The target is a DUF3572 domain-containing protein from Hyphomicrobiaceae.

Target sequence: MSRLKPERITSDNAEAIALEALGFLADDPQRLSRFLSLTGMEPVHLRATAKTREFQDAVLEYMLGDESLLLMFCQDAGIDPMAIASAHALLNGNR

Starting nanobody, numbered sequentially along the chain: QVQLQESGGGLVQPGGSLRLSCAASGRTFSHQAMGWFRQAPGKGREFVASIYRVIGLPDYTDSVKGRFTISRDNAKNTMYLQMNNLKPEDTATYYCARPGRFAPPGSVDGVDHWGQGTQVTVSS

Co-folded model of the target and the binder:
């Protein structure tokens, strides 16, 4: 009932979703380290890039590529996994 | 059990400075975004500033850019708004707010918890 559904995703809340996902990664040192290692992202560049569509898309793409991680985030945050896919589509390209 | 308590308001002359604090309790800081809104007499609430917990990412409404600075101290569960070069049009009740977890931080309708408000009066 309180779970955020894919049909409610807009460009306005897609950024908020990506930054919540980043926070979920950052709250666990091993999750954050793995994200940075696998994406090649330098920690010093996070602040400069966090508001860019490219970075936000990369965070969601990373989540979507790891089903166990995705489901853990979605359960913690109260969001439908398909809503993550919708947010990614909006950030990734015009759709 | 989310509770938000503002402090630091007062009367100040134009050009002066104030620092607002928002003490939070419960699971308030589990959300990434927190923000400040204000309500001038006879007007609706408007967005002032927001900050994301991860990397301390700030955002501001245009009329306060360069004059206001939002920050947070996670160890103290406290968010701050440093207001410099205050103008009479900054006179308002300032509210600490927690946006809904996936709401845009600047949306009044997206706020799920409000503080009580603290009065800021800028008068010559």
């Amino acid at each position: 009932m309180s779970r955020l559904k894919p049909e409610r995703i807009t460009s306005d809340n897609a950024e908020a979703i990506a930054l919540e996902a980043l926070g979920f990664l950052a709250d666990d040192p091993q999750r954050l380290s793995r994200f940075l290692s696998l994406t090649g992202m330098e920690p010093v560049h996070l602040r400069a890039t966090a508001k860019t569509r490219e970075f936000q898309d990369a965070v969601l793409e990373y989540m979507l590529g790891d089903e166990s991680l995705l489901l853990m985030f979605c359960q913690d945050a109260g969001i439908d996994p398909m809503a993550i896919a919708s947010a990614h589509a909006l950030l990734n390209g015009n759709r | 059990q989310v509770q938000l308590q503002e402090s630091g308001g007062g009367l100040v002359q134009p050009g002066g400075s104030l620092r607002l604090s928002c003490a939070a309790s419960g699971r308030t800081f589990s959300h990434q975004a927190m923000g400040w809104f204000r309500q001038a007499p006879g007007k609706g609430r408007e967005f002032v500033a927001s900050i994301y917990r991860v990397i301390g990412l700030p955002d501001y409404t245009d009329s306060v850019k360069g004059r206001f600075t939002i920050s947070r101290d996670n160890a103290k569960n406290t968010m701050y708004l440093q207001m410099n070069n205050l103008k009479p049009e900054d006179t308002a009740t300032y509210y600490c707010a927690r946006p809904g977890r996936f709401a845009p931080p600047g949306s009044v309708d997206g706020v799920d918890h409000w503080g009580q408000g603290t009065q800021v009066t800028v008068s010559s």

Every structure and every effect on binding described here comes from computation rather than experiment.

## Round 1

Binder Tyr52 changes to Phe, Asp59 to Glu and Arg101 to Tyr. In CDR2, Tyr52 rests on target Leu19 and Asp59 pairs with target Lys51. In CDR3, Arg101 forms salt bridges with target Glu20 and Asp76 and touches Ala77.

For this variant, we'd expect much weaker binding than for the starting design, which remains the incumbent. No reliable pose emerges. Lost salt bridges are a plausible cause, but the three effects cannot be separated.

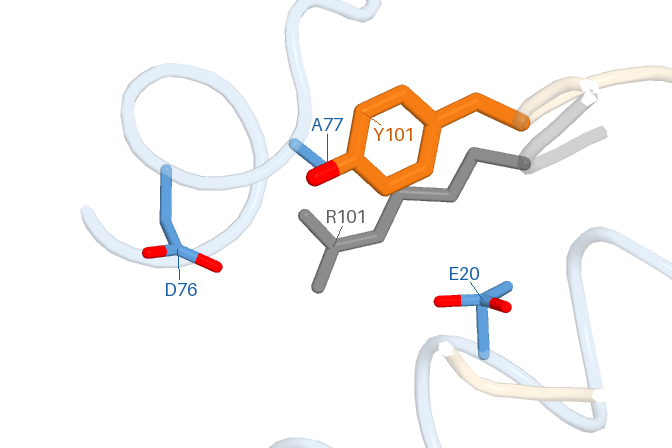
Arg101 to Tyr is overlaid on the earlier pose, with the old side chain gray, the new one orange, and target Glu20, Asp76 and Ala77 blue. The close-ups each come from a single predicted structure, whose polar contacts are dashed; the description keeps to bonds found in a majority of the models.

## Round 2

Binder Arg101 alone changes to Ala, removing the charge that pairs with target Glu20 and Asp76. The predicted consequence is weakened binding, and the incumbent stays. The variant cannot be placed with confidence, suggesting that this interface relies on arginine to engage the two acids.

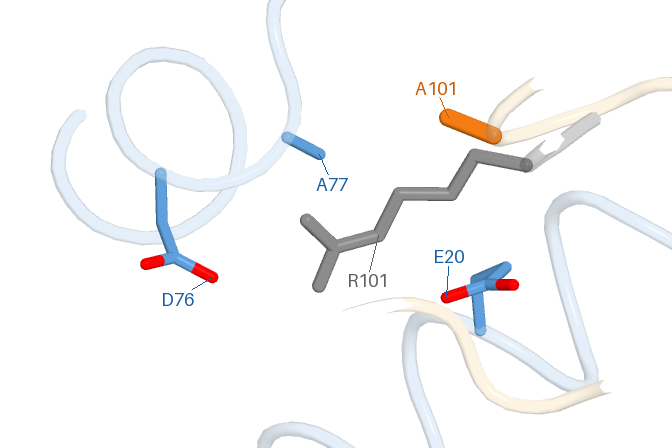
Arg101 to Ala is shown with target Glu20, Asp76 and Ala77.

## Round 3

The binder takes Tyr52 to Ile, Val54 to Tyr and Arg101 to Phe. Tyr52 contacts target Leu19, Val54 lies against target Leu22 and Gly23, and Arg101 bridges the two acids.

These mutations make for a far worse predicted binder and are dropped. Its pose is uncertain. Phenylalanine cannot form salt bridges, and tyrosine may be too bulky where valine meets the target helix.

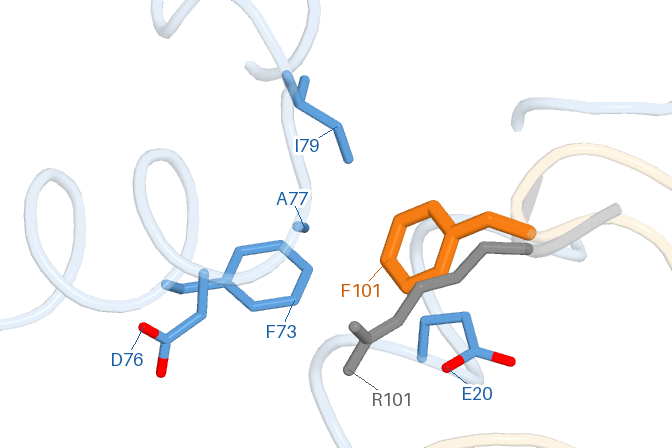
Arg101 to Phe appears beside target Glu20, Phe73, Asp76 and Ile79.

## Round 4

Binder Gln32 changes to His, Leu57 to Tyr and Phe102 to Ile. Gln32, in CDR1, touches target Gly23 and makes a backbone hydrogen bond with Glu20. Leu57 meets target Lys51, while Phe102 sits among target Leu4, Ile17, Glu20, Ala77 and Ile79.

The thing to know is that this set greatly weakens the modelled interaction, so it is discarded. No dependable pose shows why, though isoleucine may fill the largely hydrophobic site less well than the ring.

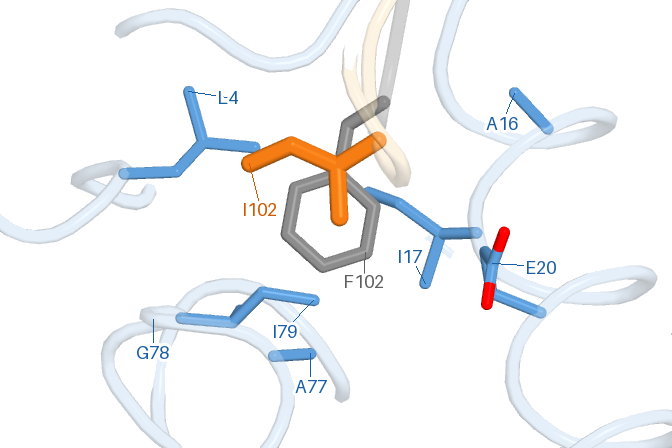
Phe102 to Ile is drawn among target Leu4, Ile17, Glu20, Ala77 and Ile79.

## Round 5

Binder Leu57, which touches target Lys51, changes to Val. In CDR3, Arg101 to Val and Phe102 to Ile replace the residues facing the target's acids and its neighbouring hydrophobic patch.

We'd expect binding far below the incumbent's, and nothing is kept. The variant has no convincing placement, perhaps because two adjacent CDR3 contacts are disturbed at once.

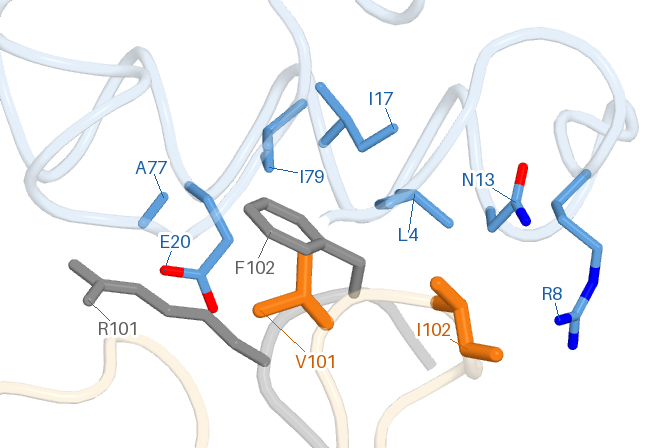
Phe102 to Ile and Arg101 to Val appear with target Leu4, Ile17, Glu20 and Ile79.

## Round 6

The binder mutations are Ile55 to Thr, Gly56 to Lys and Pro104 to Asn. Ile55 lies against target Leu46 and Arg47, and both Ile55 and Gly56 make backbone hydrogen bonds with that arginine. Pro104 rests on target Asp12 and Asn13.

The computed consequence is weakened binding, so the incumbent stands. The new contacts are unresolved, but lysine could be repelled by target Arg47, and threonine offers less hydrophobic surface than isoleucine.

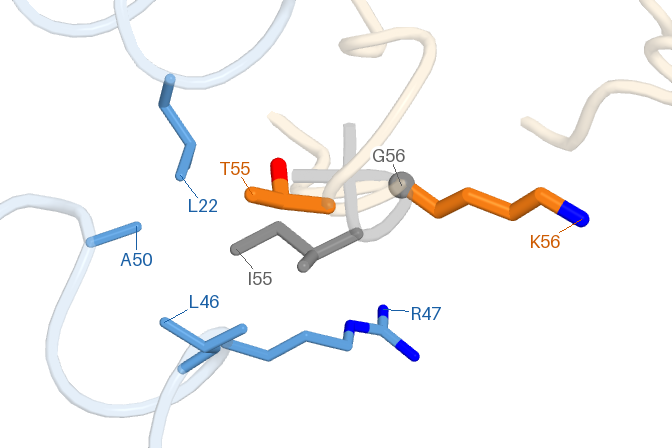
Ile55 to Thr and Gly56 to Lys are shown with target Leu22, Leu46, Arg47 and Ala50.

## Round 7

Binder Leu57 changes to Ala, Phe102 to His and Ala103 to Gly. The first touches target Lys51, the second occupies the hydrophobic patch, and the third grazes target Ala16.

Against the target, this makes for a much poorer predicted binder, which is set aside. Without a trustworthy pose, reduced hydrophobic contact and a more flexible CDR3 are only possible explanations.

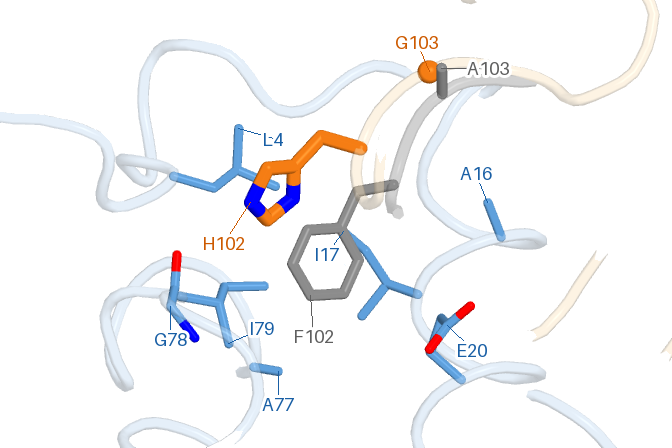
Phe102 to His and Ala103 to Gly are overlaid on the earlier pose near target Leu4, Ala16, Ile17 and Ile79.

## Round 8

Binder His31, a CDR1 residue that only brushes target Glu20, changes to Lys. This single mutation sharply weakens the predicted interaction and is rejected. No clear pose results, and histidine's slight contact does not explain so large a loss. A positive charge near an acid is evidently no guarantee of a useful salt bridge.

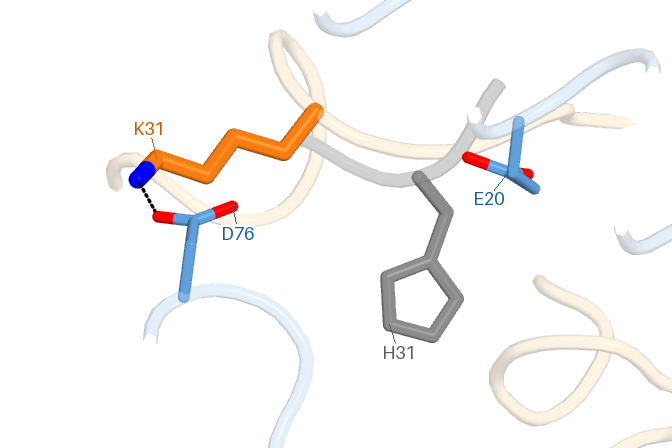
His31 to Lys is shown near target Glu20 and Asp76.

## Round 9

Binder Gly56, with its backbone hydrogen bond to target Arg47, changes to Trp. For this variant, we'd expect weaker binding than the incumbent's, so glycine stays. The complex is poorly defined. A large indole may be hard to accommodate where the CDR2 backbone approaches the target.

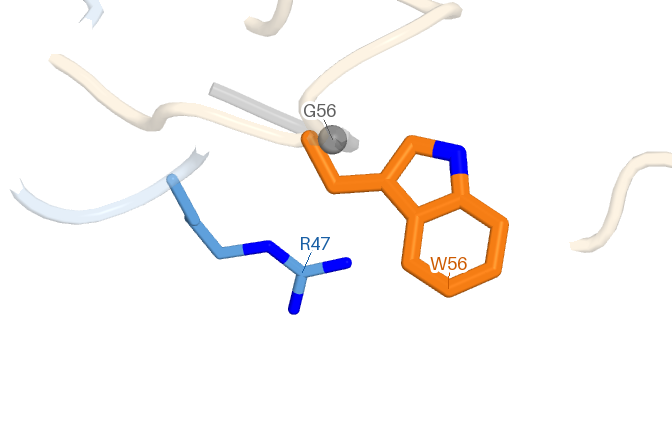
Gly56 to Trp appears beside target Arg47.

## Round 10

Binder Tyr52, resting on target Leu19, changes to Pro. The expected consequence is greatly weakened binding, and the mutation is dropped. No firm placement is found. Proline removes the aromatic surface and constrains the backbone, so it may both lose the leucine contact and distort CDR2.

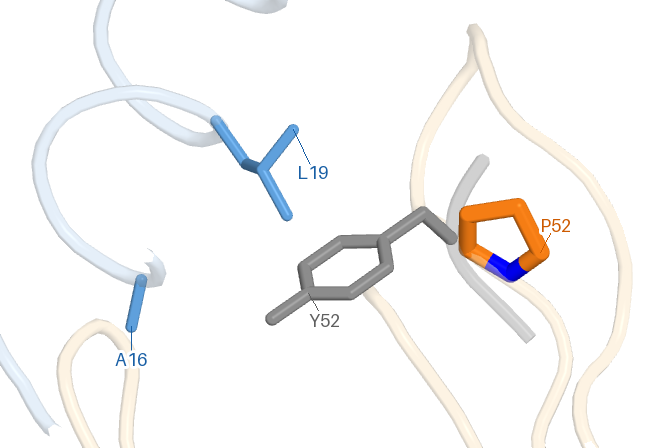
Tyr52 to Pro is drawn with target Ala16 and Leu19.

## Round 11

Binder Gly56, the backbone partner of target Arg47, now changes to Ala. This makes for an essentially unchanged binder in the prediction, and the incumbent is retained.

Ala56 only grazes target Arg47, without the hydrogen bond. That bond therefore seems dispensable, which points toward bulk as tryptophan's problem.

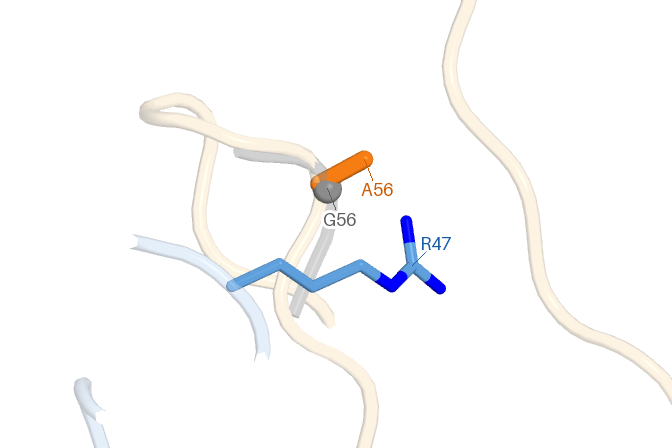
Gly56 to Ala is shown beside target Arg47.

## Round 12

The binder takes Ala33 to Pro, Tyr52 to Phe and Pro104 to Ile. Ala33 lightly touches target Glu20, Tyr52 meets target Leu19, and Pro104 lies against target Asp12 and Asn13.

The point to note is that the set weakens the computed interaction and is not kept. Its contacts are uncertain, though adding one proline and removing another could reshape both CDR1 and CDR3.

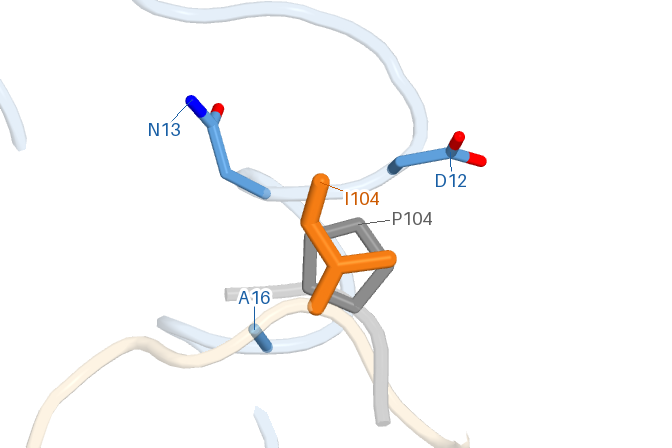
Pro104 to Ile appears with target Asp12, Asn13 and Ala16.

## Round 13

Binder His31 changes to Tyr, Gly100 to Arg and Phe102 to Gly. His31 brushes target Glu20, Gly100 has no consistent partner, and Phe102 fills the patch around target Ile17 and Ile79.

We'd expect this variant to bind more strongly, and it becomes the incumbent.

The pose shifts. Tyr31 spreads across target Glu20, Gly23, Phe24, Asp27 and Asp76, hydrogen bonding to the last. Gly102 makes backbone hydrogen bonds with target Asn13 and Glu20, while Arg100 only skims that glutamate. Binder Val54 gains contact with target Ala26 and Asp27, and binder Ile55 with target Leu19. In exchange, binder Gln32 loses its hydrogen bond and its contact with target Gly23, and binder Arg53 its salt bridge to target Asp27.

Tyrosine plausibly supplies a new anchor while glycine lets the CDR3 backbone approach, but no mutation can be credited alone.

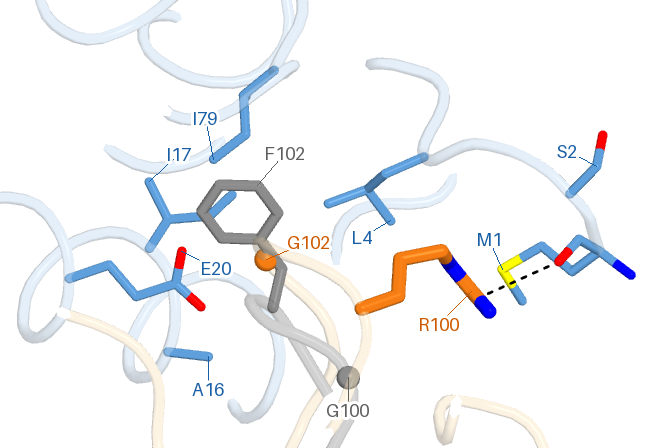
Phe102 to Gly and Gly100 to Arg are shown with target Leu4, Ala16, Ile17, Glu20 and Ile79.

## Round 14

The binder mutations are Tyr31 to Asn, Leu57 to Asn and Asp59 to Glu. Tyr31 spans the surface between target Gly23 and Asp76. Leu57 now contacts target Leu19, Arg47, Ala50 and Lys51, while Asp59 scarcely reaches that lysine.

The predicted consequence is much weaker binding, leaving the incumbent in place. No credible pose remains. Small polar asparagines probably cannot replace the broad packing of the ring and the leucine.

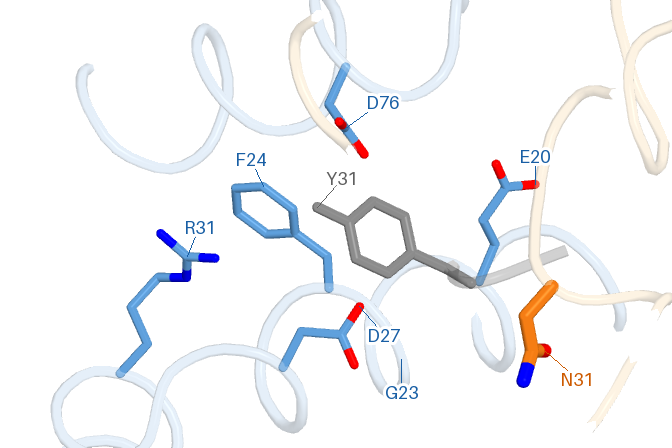
Tyr31 to Asn is drawn among target Glu20, Gly23, Phe24, Asp27 and Asp76.

## Round 15

Binder Tyr52 changes to Asn, Leu57 to Gly and Asp109 to Glu. The first two share target Leu19 as a partner, whereas Asp109, in CDR3, makes no lasting contact.

Together they make for a far worse modelled binder and are discarded. The pose is unresolved, but stripping two side chains from around target Leu19 is a likely cause.

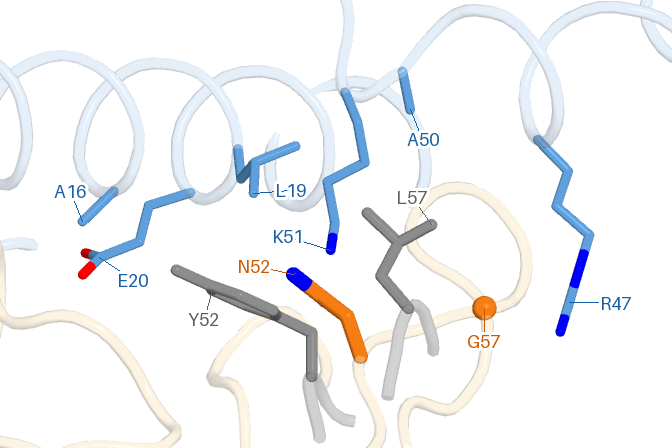
Leu57 to Gly and Tyr52 to Asn appear with target Leu19, Arg47, Ala50 and Lys51.

## Round 16

Binder Arg101 changes to Ala, as in round 2. In the present incumbent, it forms a salt bridge with target Glu20 and touches Ala77.

The thing to know here is that the mutation greatly strengthens the predicted interaction, giving a new incumbent. Ala101 settles against target Ile79, a suitable partner for a methyl group.

The reversal probably reflects the shifted pose. Arginine had already lost its bridge to target Asp76, and binder Tyr31 and Gly102 now engage the two acids. A long charged side chain may therefore cost more to accommodate than it contributes.

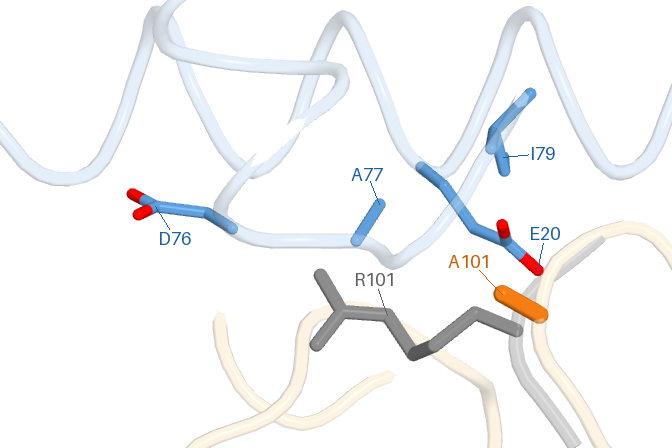
Arg101 to Ala is shown with target Glu20, Asp76, Ala77 and Ile79.

## Round 17

The binder takes Ser30 to Arg, Arg53 to Pro and Val54 to Ser. Ser30 has no regular partner, Arg53 again pairs with target Asp27 in this incumbent, and Val54 lies against target Gly23, Ala26 and Asp27.

We'd expect binding on par with the incumbent's, so none is adopted.

Ser54 hydrogen bonds to target Asp27 and the backbone of Gly23, but Pro53 gives up the salt bridge and Arg30 only brushes the aspartate. Elsewhere, binder Tyr31 trades target Asp27 for Phe73, binder Asp59 pairs with target Lys51, and binder Ile55 and Leu57 lose some packing. Gains and losses may cancel.

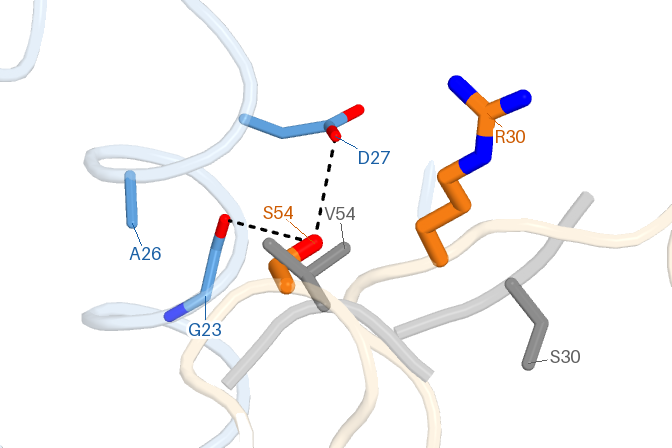
Val54 to Ser and Ser30 to Arg appear with target Gly23, Ala26 and Asp27.

## Round 18

Binder Gln32 changes to Leu, Val54 to Ser and Gly106 to Arg. Gln32 grazes target Glu20, Val54 contacts target Gly23, Ala26 and Asp27, and Gly106, in CDR3, has no persistent contact.

The computed consequence is strengthened binding, and all three are carried forward.

Leu32 lies against target Glu20, Ser54 repeats its hydrogen bonds to target Gly23 and Asp27, and Arg106 finds no stable partner. Binder Ser30 now hydrogen bonds to target Asp27, while binder Tyr31 leaves that residue, reaches target Phe73 and bonds to the backbone of Asp76. Small hydroxyl groups seem well matched to target Asp27, although Ser54 brought no net gain in its previous combination and is never tested alone.

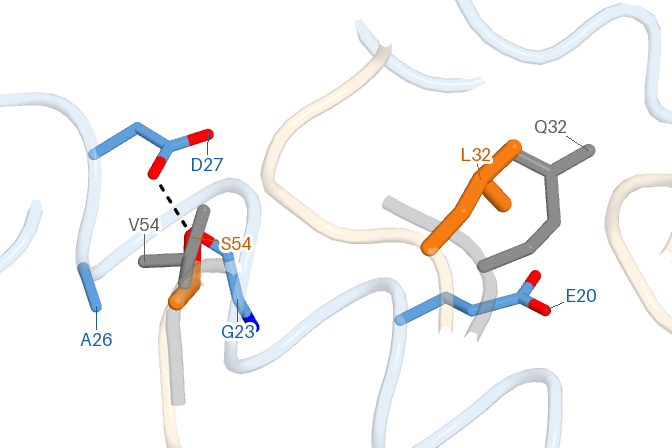
Val54 to Ser and Gln32 to Leu are drawn with target Glu20, Gly23, Ala26 and Asp27.

## The resulting design

The round 18 variant is the best overall, with predicted binding far stronger than at the start. It carries His31 to Tyr, Gln32 to Leu, Val54 to Ser, Gly100 to Arg, Arg101 to Ala, Phe102 to Gly and Gly106 to Arg.

Final sequence: QVQLQESGGGLVQPGGSLRLSCAASGRTFSYLAMGWFRQAPGKGREFVASIYRSIGLPDYTDSVKGRFTISRDNAKNTMYLQMNNLKPEDTATYYCARPRAGAPPRSVDGVDHWGQGTQVTVSS

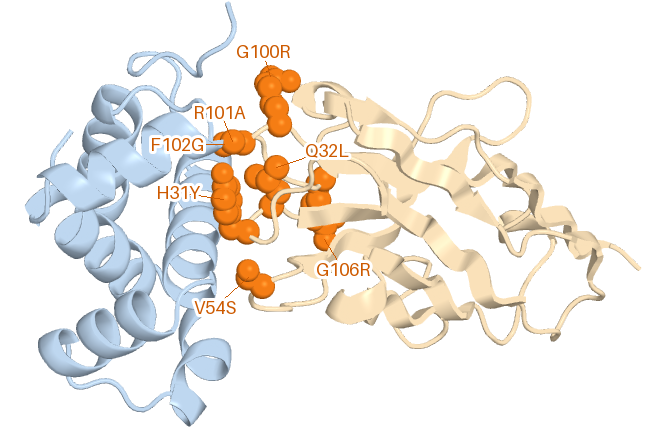
The final complex shows the target in pale blue and the binder in pale orange, with mutated side chains as orange spheres.

## What the target wants

The predictions favor a confidently placed interface that uses all three binder loops. In CDR1, position 31 suits an aromatic ring that can hydrogen bond: tyrosine covers target Glu20, Gly23, Phe24 and Phe73 and bonds to Asp76 and the backbone of Ala77. Binder Leu32 adds packing, and binder Arg27 pairs with target Asp76. Serines at binder positions 30 and 54 engage target Asp27.

In CDR2, they favor keeping the hydrophobic surfaces of Tyr52, Ile55 and Leu57 around target Leu19, with glycine or alanine at binder position 56. In CDR3, they favor compact residues: Ala101 against target Ala77 and Ile79, Gly102 bonding through its backbone to target Asn13 and Glu20, and Pro104 against target Asp12 and Asn13. Binder framework Arg72 remains close to target Arg47, a possible repulsion that is untested.

The binder changes to avoid are lysine at 31, proline at 52, tryptophan at 56 and, on the weaker evidence of combined mutations, shrinking Tyr31 or Leu57. Alanine at 101 is favored only in the shifted pose, where other binder residues engage the target's acids.